# Minibinder design against a bacterial DUF5615 domain-containing protein

Target sequence: MKLLIDECVGPSVVRWLKEQNHDVVSIYDDFAGMKDVHVLQKSVTENRILITHDKDFGELIFKKKYQHCGILFLKLLDQQPTSTMRILERIITKHSNDLRNNFVIVTEVNIRIIKPQNSFEL

Starting binder: MLKLKKYSKKQLKEIDKLADAFVKAFKKLKGNYEKEGEPFTRNDIKDYLLWKFVNEKGVDPEDMEEIFKKARKRLKQ

Modelled complex:
């Protein structure tokens, strides 16, 4: 899976994802200090699913309507690397087909997939 | 087949309060965006408010579907 890992997720998770044979780009390792808009643009240009804890990406997508090609937003109470790896493994194993082009909100107990739809459901 | 979460009476009262808050915010944002000429669809407003409710109000993402159902009824006027 082609992934872009935001700086806030941390280096242990990046290492683990590389060991699982994913194609990983790490903002922490290679682009430390990069602004969120540029991180998002890089993910779209390189066709990578963006993995982040940073709520500012939700503002970029839903308020400012920036394009994305898939964002996995981790809303975790426990942000320790081992807990994060466990959640990511579950999502990648069970929901990998739900990530591309979707904004996916993940907690320890549930998942919400926001699809790019033109039809109004309200 | 959709799995429906069972809600207690206390949970339903809280969901009703959240649905009211959702409708109020929806109408306010819709009015503001129309005045500014922004190409914001009703679905765009729904998704932004889903984000705000989950991220800032701490609403369980699973509960947002029930909130939408109740908000939809209120918005039909």
């Amino acid at each position: 899976m082609k992934l872009l890992i935001d700086e806030c997720v941390g280096p242990s998770v990046v290492r683990w994802l590389k060991e699982q044979n994913h194609d990983v780009v790490s903002i922490y390792d290679d682009f430390a200090g990069m602004k969120d808009v540029h991180v998002l643009q890089k993910s779209v240009t390189e066709n990578r699913i963006l993995i982040t804890h940073d709520k500012d990406f939700g503002e970029l997508i839903f308020k400012k309507k920036y394009q994305h090609c898939g964002i996995l937003f981790l809303k975790l109470l426990d942000q320790q690397p081992t807990s994060t790896m466990r959640i990511l493994e579950r999502i990648i194993t069970k929901h990998s087909n739900d990530l591309r082009n979707n904004f996916v909100i993940v907690t320890e107990v549930n998942i919400r997939i926001i699809k790019p739809q033109n039809s109004f459901e309200l | 087949m959709l799995k429906l979460k069972k809600y207690s009476k206390k949970q339903l009262k809280e969901i009703d309060k959240l649905a009211d808050a959702f409708v109020k915010a929806f109408k306010k944002l819709k009015g503001n965006y129309e005045k500014e000429g922004e190409p914001f669809t009703r679905n765009d407003i729904k998704d932004y408010l889903l984000w705000k409710f989950v991220n800032e109000k701490g609403v369980d993402p699973e509960d947002m579907e029930e909130i939408f159902k109740k908000a939809r009824k209120r918005l039909k006027q």

All structures and outcomes here are model predictions, untested by experiment.

## Glu38Tyr, Pro39Ile, Trp51Phe, Pro61Asp

The starting binder is the first reference, the design against which candidates are compared. The model cannot place it reliably, so these binder residues have no known contacts. The predicted effect of the substitutions is a looser hold on the target. The candidate's placement is also uncertain, leaving no contacts to interpret.

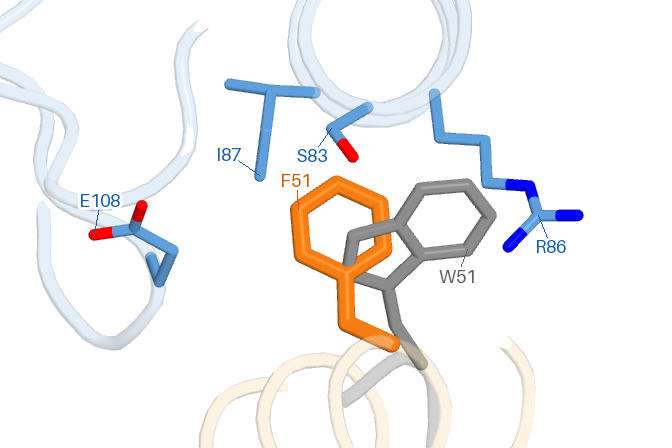
Trp51Phe near target Ser83, Arg86, Ile87 and Glu108, with the old binder overlaid on the new pose (old side chain gray, new orange, target blue). The close-ups each come from a single predicted structure, whose polar contacts are dashed; only those that persist from model to model count as bonds in the text.

## Asn43Tyr, Trp51Gln, Glu62Tyr, Glu65Asp

These positions in binder helices 2 and 3 also lack known partners. Following the substitutions, the target is predicted to be bound worse than by the reference. Again, no trustworthy pose emerges.

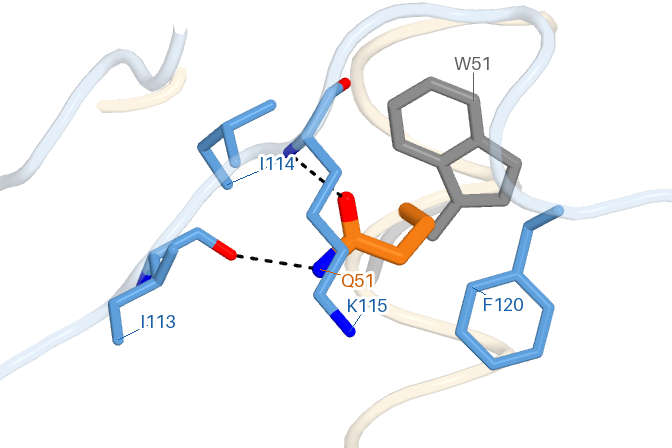
Trp51Gln near target Ile113, Ile114, Lys115 and Phe120, with the old binder overlaid on the new pose.

## Asn55Leu, Lys69Ala

Binder Asn55 is in helix 2 and Lys69 in helix 3, neither with established contacts. The candidate's computed affinity rises far above the reference, which it replaces. A defined pose appears, with Leu55 against target Phe73 and Lys75, and Ala69 making no lasting contact. Leucine plausibly supplies a hydrophobic anchor, though neither substitution is tested alone.

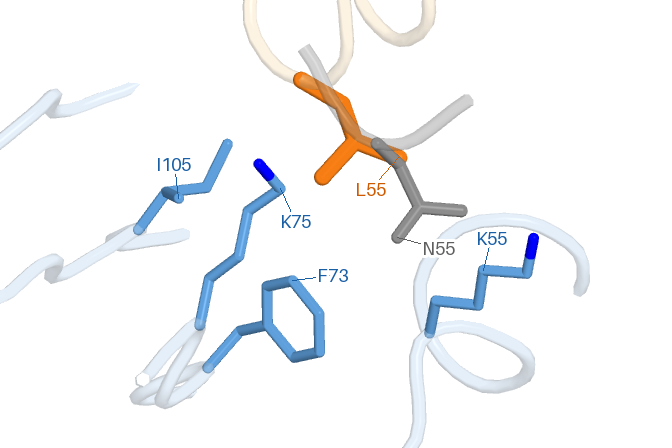
Asn55Leu with target Lys55, Phe73, Lys75 and Ile105.

## Leu50Tyr

Binder Leu50, in helix 2, rests on target Ile114. With tyrosine there, predicted binding is greatly diminished. The pose becomes uncertain, perhaps because the larger, polar-tipped ring fits poorly against this strand.

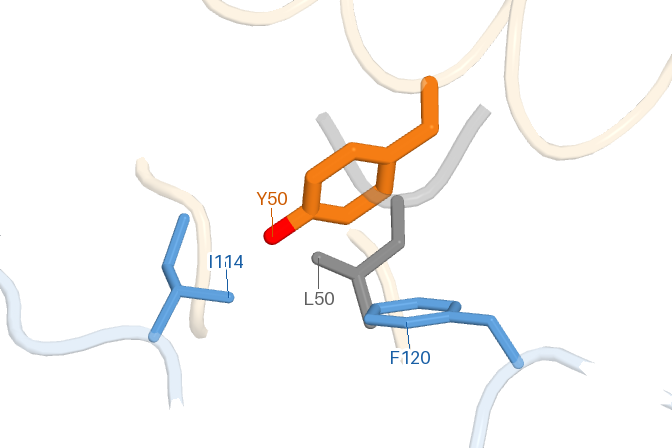
Leu50Tyr with target Ile114 and Phe120.

## Phe40Lys

Binder Phe40 lies in a loop, without a persistent target contact. The candidate is predicted to bind more strongly and becomes the reference. Lys40 has no persistent partner either, so contacts do not explain the gain.

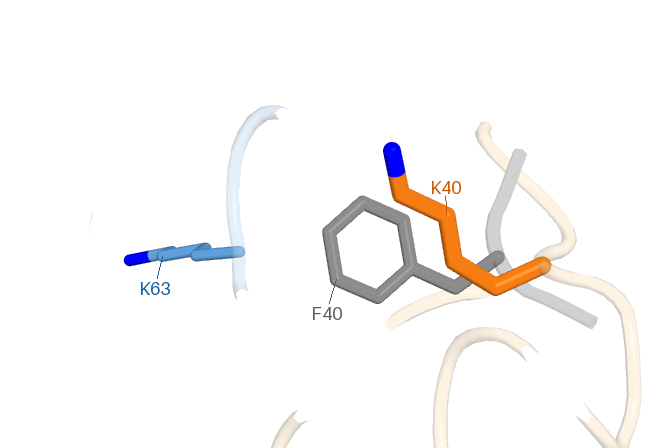
Phe40Lys with target Lys63.

## Asp44Glu, Lys46Ser, Pro61Met, Phe68Met

Binder Asp44 forms a salt bridge with target Lys65, and Lys46 hydrogen-bonds to the target's Phe120 backbone. Pro61 lies against target Arg112 and Ile113, while Phe68 grazes target Leu122. By the model's reckoning, the candidate is a much weaker binder. Both polar links disappear, and both methionines settle on target Phe120, probably a poor exchange.

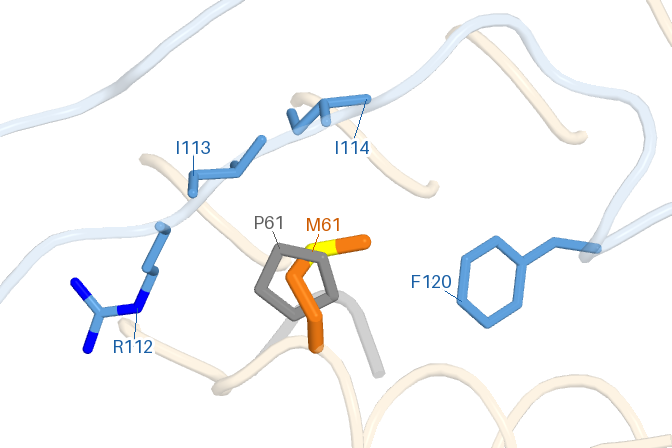
Pro61Met with target Arg112, Ile113, Ile114 and Phe120.

## Asn43Lys

Binder Asn43, in helix 2, brushes the target's tail from Phe120 to Leu122. Lysine loosens the predicted hold. Its positive charge sits near target Lys65, suggesting repulsion.

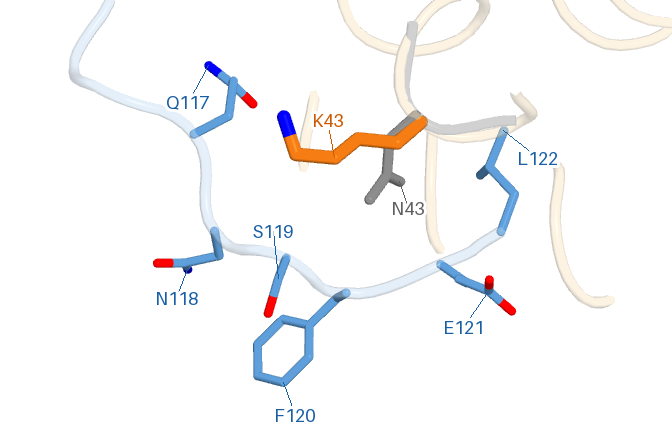
Asn43Lys with target Gln117 through Leu122.

## Trp51Tyr, Val59Ile, Phe68His

Binder Trp51 contacts target Gly58, Phe62, Phe73, Phe103 and Ile105 and hydrogen-bonds to target Glu59. Val59 and Phe68 lightly touch target Arg112 and Leu122, respectively. Following the substitutions, the target is expected to be bound worse. Tyr51 keeps only target Gly58, Phe62 and Phe103, and Ile59 changes little. His68 loses target Leu122, as do binder Phe22 and Phe26, so a looser tail may contribute.

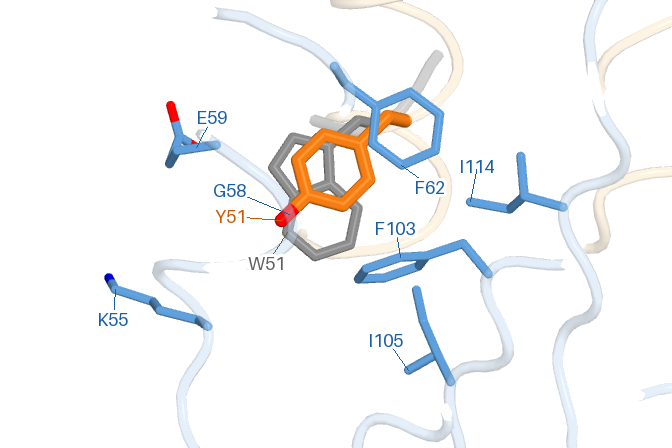
Trp51Tyr with target Gly58, Glu59, Phe62, Phe103 and Ile105.

## Leu4Asn, Pro39Glu, Lys46Arg, Trp51Phe

Binder loop residues Leu4 and Pro39 have no stable partners. Lys46 holds target Phe120 and Leu122, and Trp51 occupies the aromatic patch around target Phe62. Modelled affinity rises above the reference, and all four substitutions carry forward.

Asn4 and Glu39 stay unengaged. Arg46 adds a hydrogen bond to the target's Asn118 backbone, while binder Lys40 and Asn43 gain bonds to the target backbone at Lys63 and the tail, respectively. Phe51 keeps the same partners as Tyr51, so tryptophan's extra reach seems dispensable, and the new bonds may explain the gain.

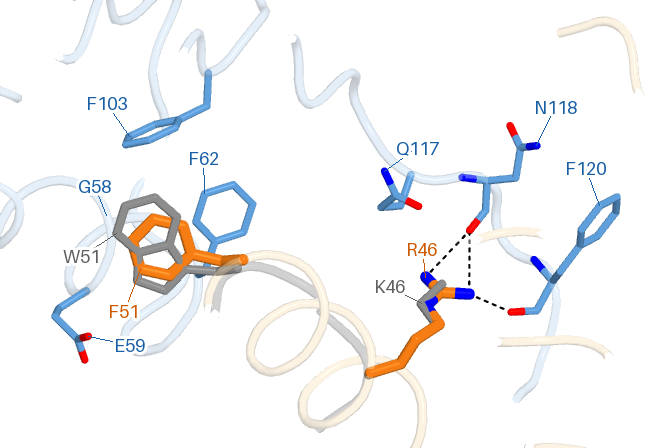
Trp51Phe and Lys46Arg with target Gly58, Phe62, Phe103, Asn118 and Phe120.

## Phe22Met, Tyr33Phe, Arg46Met, Asp47Glu

Binder Phe22 and Arg46 touch target Leu122, with Arg46 also bonding to the tail's backbone. Tyr33 skims target Lys63, and Asp47 pairs with target Lys65. With these substitutions, modelled binding is diminished. Phe33 sits against target Lys63 and Glu47 keeps the salt bridge, but both methionines disengage. Methionine's side chain cannot donate arginine's hydrogen bonds, a likely cost.

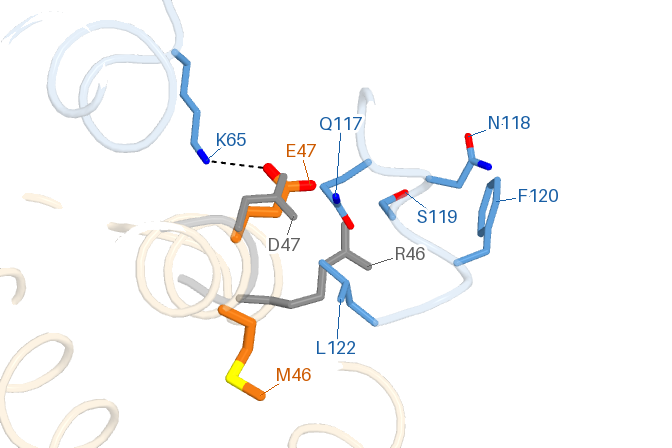
Asp47Glu and Arg46Met with target Lys65, Asn118, Phe120 and Leu122.

## Lys3Asn, Val23Thr

Neither binder Lys3, near the N-terminus, nor Val23, in helix 1, touches the target consistently. The candidate is predicted to bind far less strongly than the reference. The new residues also lack contacts, yet binder Lys40 and Asn43 lose their bonds to the target backbone. Any effect seems indirect.

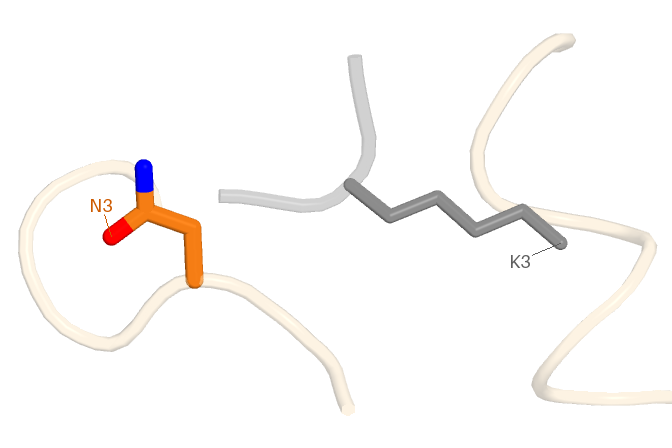
Lys3Asn, with the old binder overlaid on the new pose and no target residue close enough to draw.

## Tyr48Trp, Phe51Tyr, Leu55Ser, Arg72Leu

Binder Tyr48 hydrogen-bonds to target Glu59 and lies along target Phe62 and Lys63. Phe51 and Leu55 cover the target's hydrophobic patch, and Arg72 touches target Leu122. The model rates this candidate a far weaker binder. No reliable pose remains, probably because several central contacts are disturbed together.

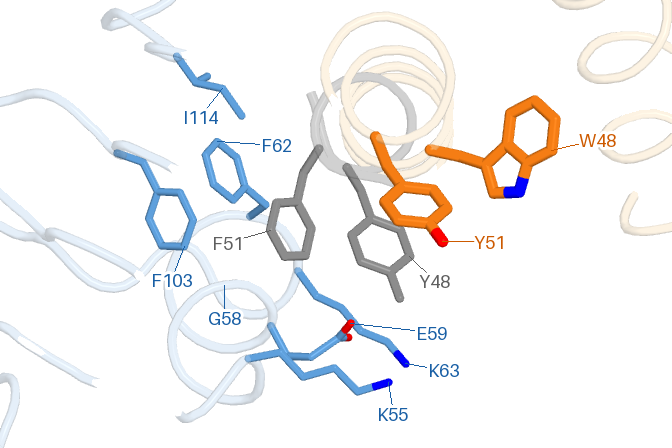
Phe51Tyr and Tyr48Trp near target Glu59, Phe62, Lys63 and Phe103, with the candidate overlaid on the earlier pose.

## Phe26Leu, Lys28Asn, Asp47Leu, Leu50Arg

Binder Phe26 touches target Leu122, Asp47 pairs with target Lys65, and Leu50 covers target Ile114 and Gln117. Lys28 has no regular partner. The predicted hold becomes much looser. Leu26 keeps its contact, and Arg50 bonds to the target backbone at Lys115 and Gln117, but Leu47 cannot form a salt bridge. That loss, with a charge replacing hydrophobic Leu50, may outweigh the new bonds.

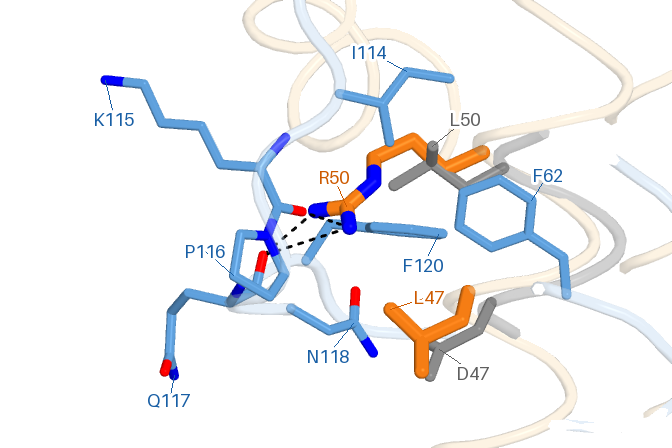
Leu50Arg and Asp47Leu with target Ile114, Lys115, Gln117 and Asn118.

## Val23Thr, Arg42Asn, Lys76Arg

Binder Arg42 hydrogen-bonds to the target's Leu122 backbone, while Val23 and Lys76 have no lasting contacts. Following these substitutions, the target is predicted to be bound better, making this the reference. Asn42 and Arg76 both touch target Leu122, Arg76 bonds to the target's Glu121 backbone, and binder Phe26 gains target Phe120. The rearranged grip on the tail may be responsible. Thr23, still without contacts, is evidently tolerated here.

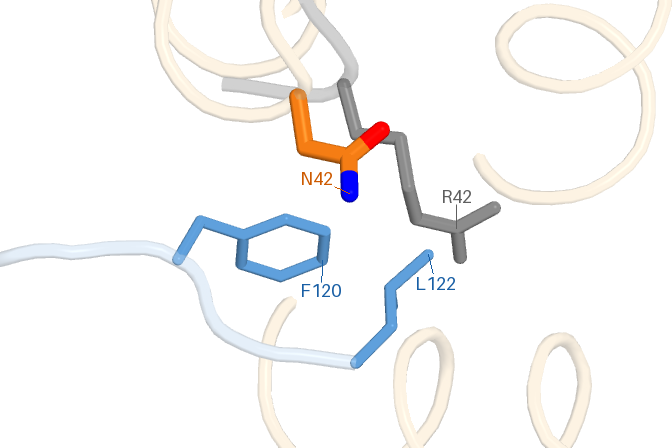
Arg42Asn with target Phe120 and Leu122.

## Lys3Asn, Asn32Lys, Arg76Lys

Of these binder residues, only Arg76 engages the target, at Glu121 and Leu122. Predicted affinity stays roughly level, and the reference is kept. Lys76 retains the packing but loses the hydrogen bond, which therefore seems nonessential. Asn3, like Thr23, is not consistently harmful.

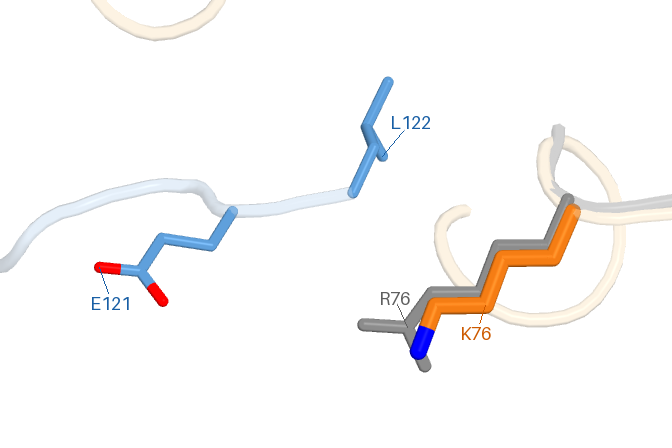
Arg76Lys with target Glu121 and Leu122.

## Leu55Met, Pro61Phe

Binder Leu55 contacts target Phe73, Lys75 and Ile105, with a backbone hydrogen bond to that lysine. Pro61 rests on target Arg112 and Ile113. With these substitutions, computed binding is sharply diminished. Met55 keeps the packing without the bond, and Phe61 trades target Arg112 for Ile114 and Gln117. Methionine's flexibility or phenylalanine's bulk could unsettle the fit.

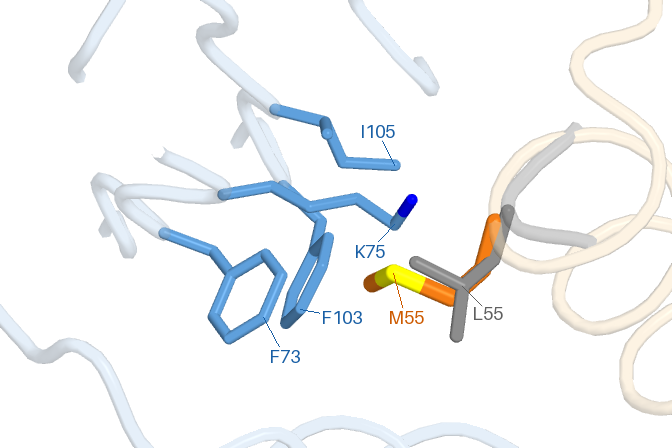
Leu55Met with target Phe73, Lys75, Phe103 and Ile105.

## Asn32Lys

Binder Asn32, in helix 1, has no consistent target partner. The candidate is expected to bind about as strongly as the reference, which stays. Lys32 likewise makes no lasting contact, in keeping with a position outside the interface.

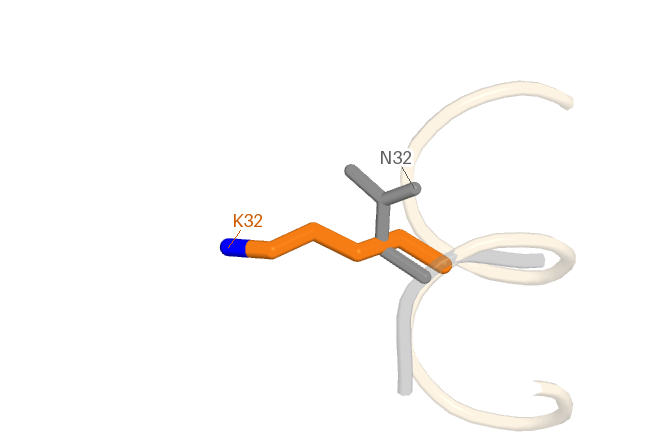
Asn32Lys, with no target residue close enough to draw.

## Asn42Tyr, Leu55Glu, Arg72Met, Arg76Lys

Binder Asn42, Arg72 and Arg76 hold the target's tail, while Leu55 sits on target Phe73, Lys75 and Ile105. By the model's reckoning, this is a much weaker binder. Tyr42 touches target Phe120, but Met72, Lys76 and binder Phe26 all release the tail. Glu55 gains a salt bridge with target Lys75, which may not repay placing a charge against hydrophobic side chains.

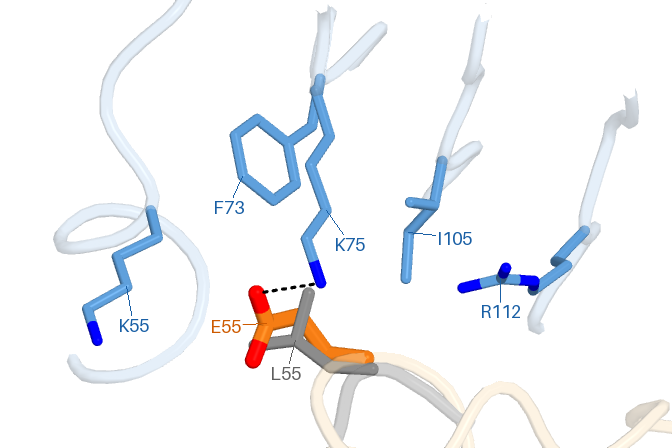
Leu55Glu with target Phe73, Lys75 and Ile105.

## Final design and target preferences

The best design is the Val23Thr, Arg42Asn, Lys76Arg candidate, which also carries Leu4Asn, Pro39Glu, Phe40Lys, Lys46Arg, Trp51Phe, Asn55Leu and Lys69Ala. It has a confidently modelled interface and is predicted to bind far better than the start.

Final binder: MLKNKKYSKKQLKEIDKLADAFTKAFKKLKGNYEKEGEEKTNNDIRDYLLFKFVLEKGVDPEDMEEIFAKARKRLRQ

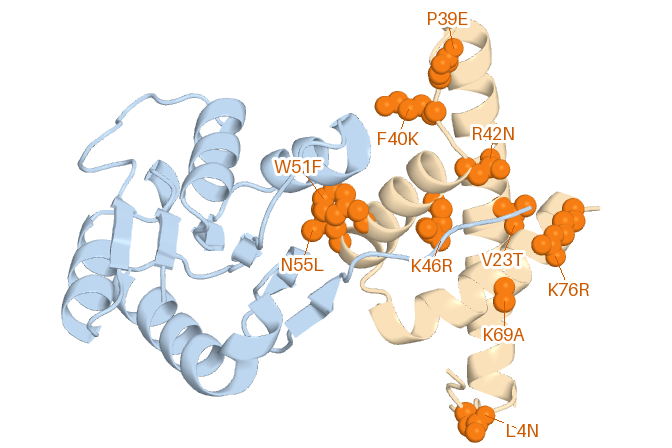
The final complex, with the target pale blue, the binder pale orange and side chains differing from the start as orange spheres.

The predictions favor a hydrophobic center on binder helix 2: Leu50 on target Ile114, Phe51 on target Gly58, Phe62 and Phe103, and Leu55 on target Phe73, Lys75 and Ile105. Beside it, compact binder Val54 and Pro61 meet the target strand around Arg112.

Around this center, they favor matched polar groups. Acidic binder Asp44 and Asp47 pair with target Lys65, while binder Tyr48 and Lys52 engage target Glu59. Hydrogen-bond donors at binder Asn43, Arg46 and Arg72 hold the backbone of the target's tail, and nonpolar binder Phe26, Phe68 and Leu75 cover its Phe120.

The clearest things to avoid, each predicted to weaken binding on its own, are tyrosine at binder position 50 and lysine at 43. Replacing binder Leu55 or Pro61, removing the acid at 47, or losing the grip on the target's tail also looks unfavorable, though that evidence comes from combined substitutions.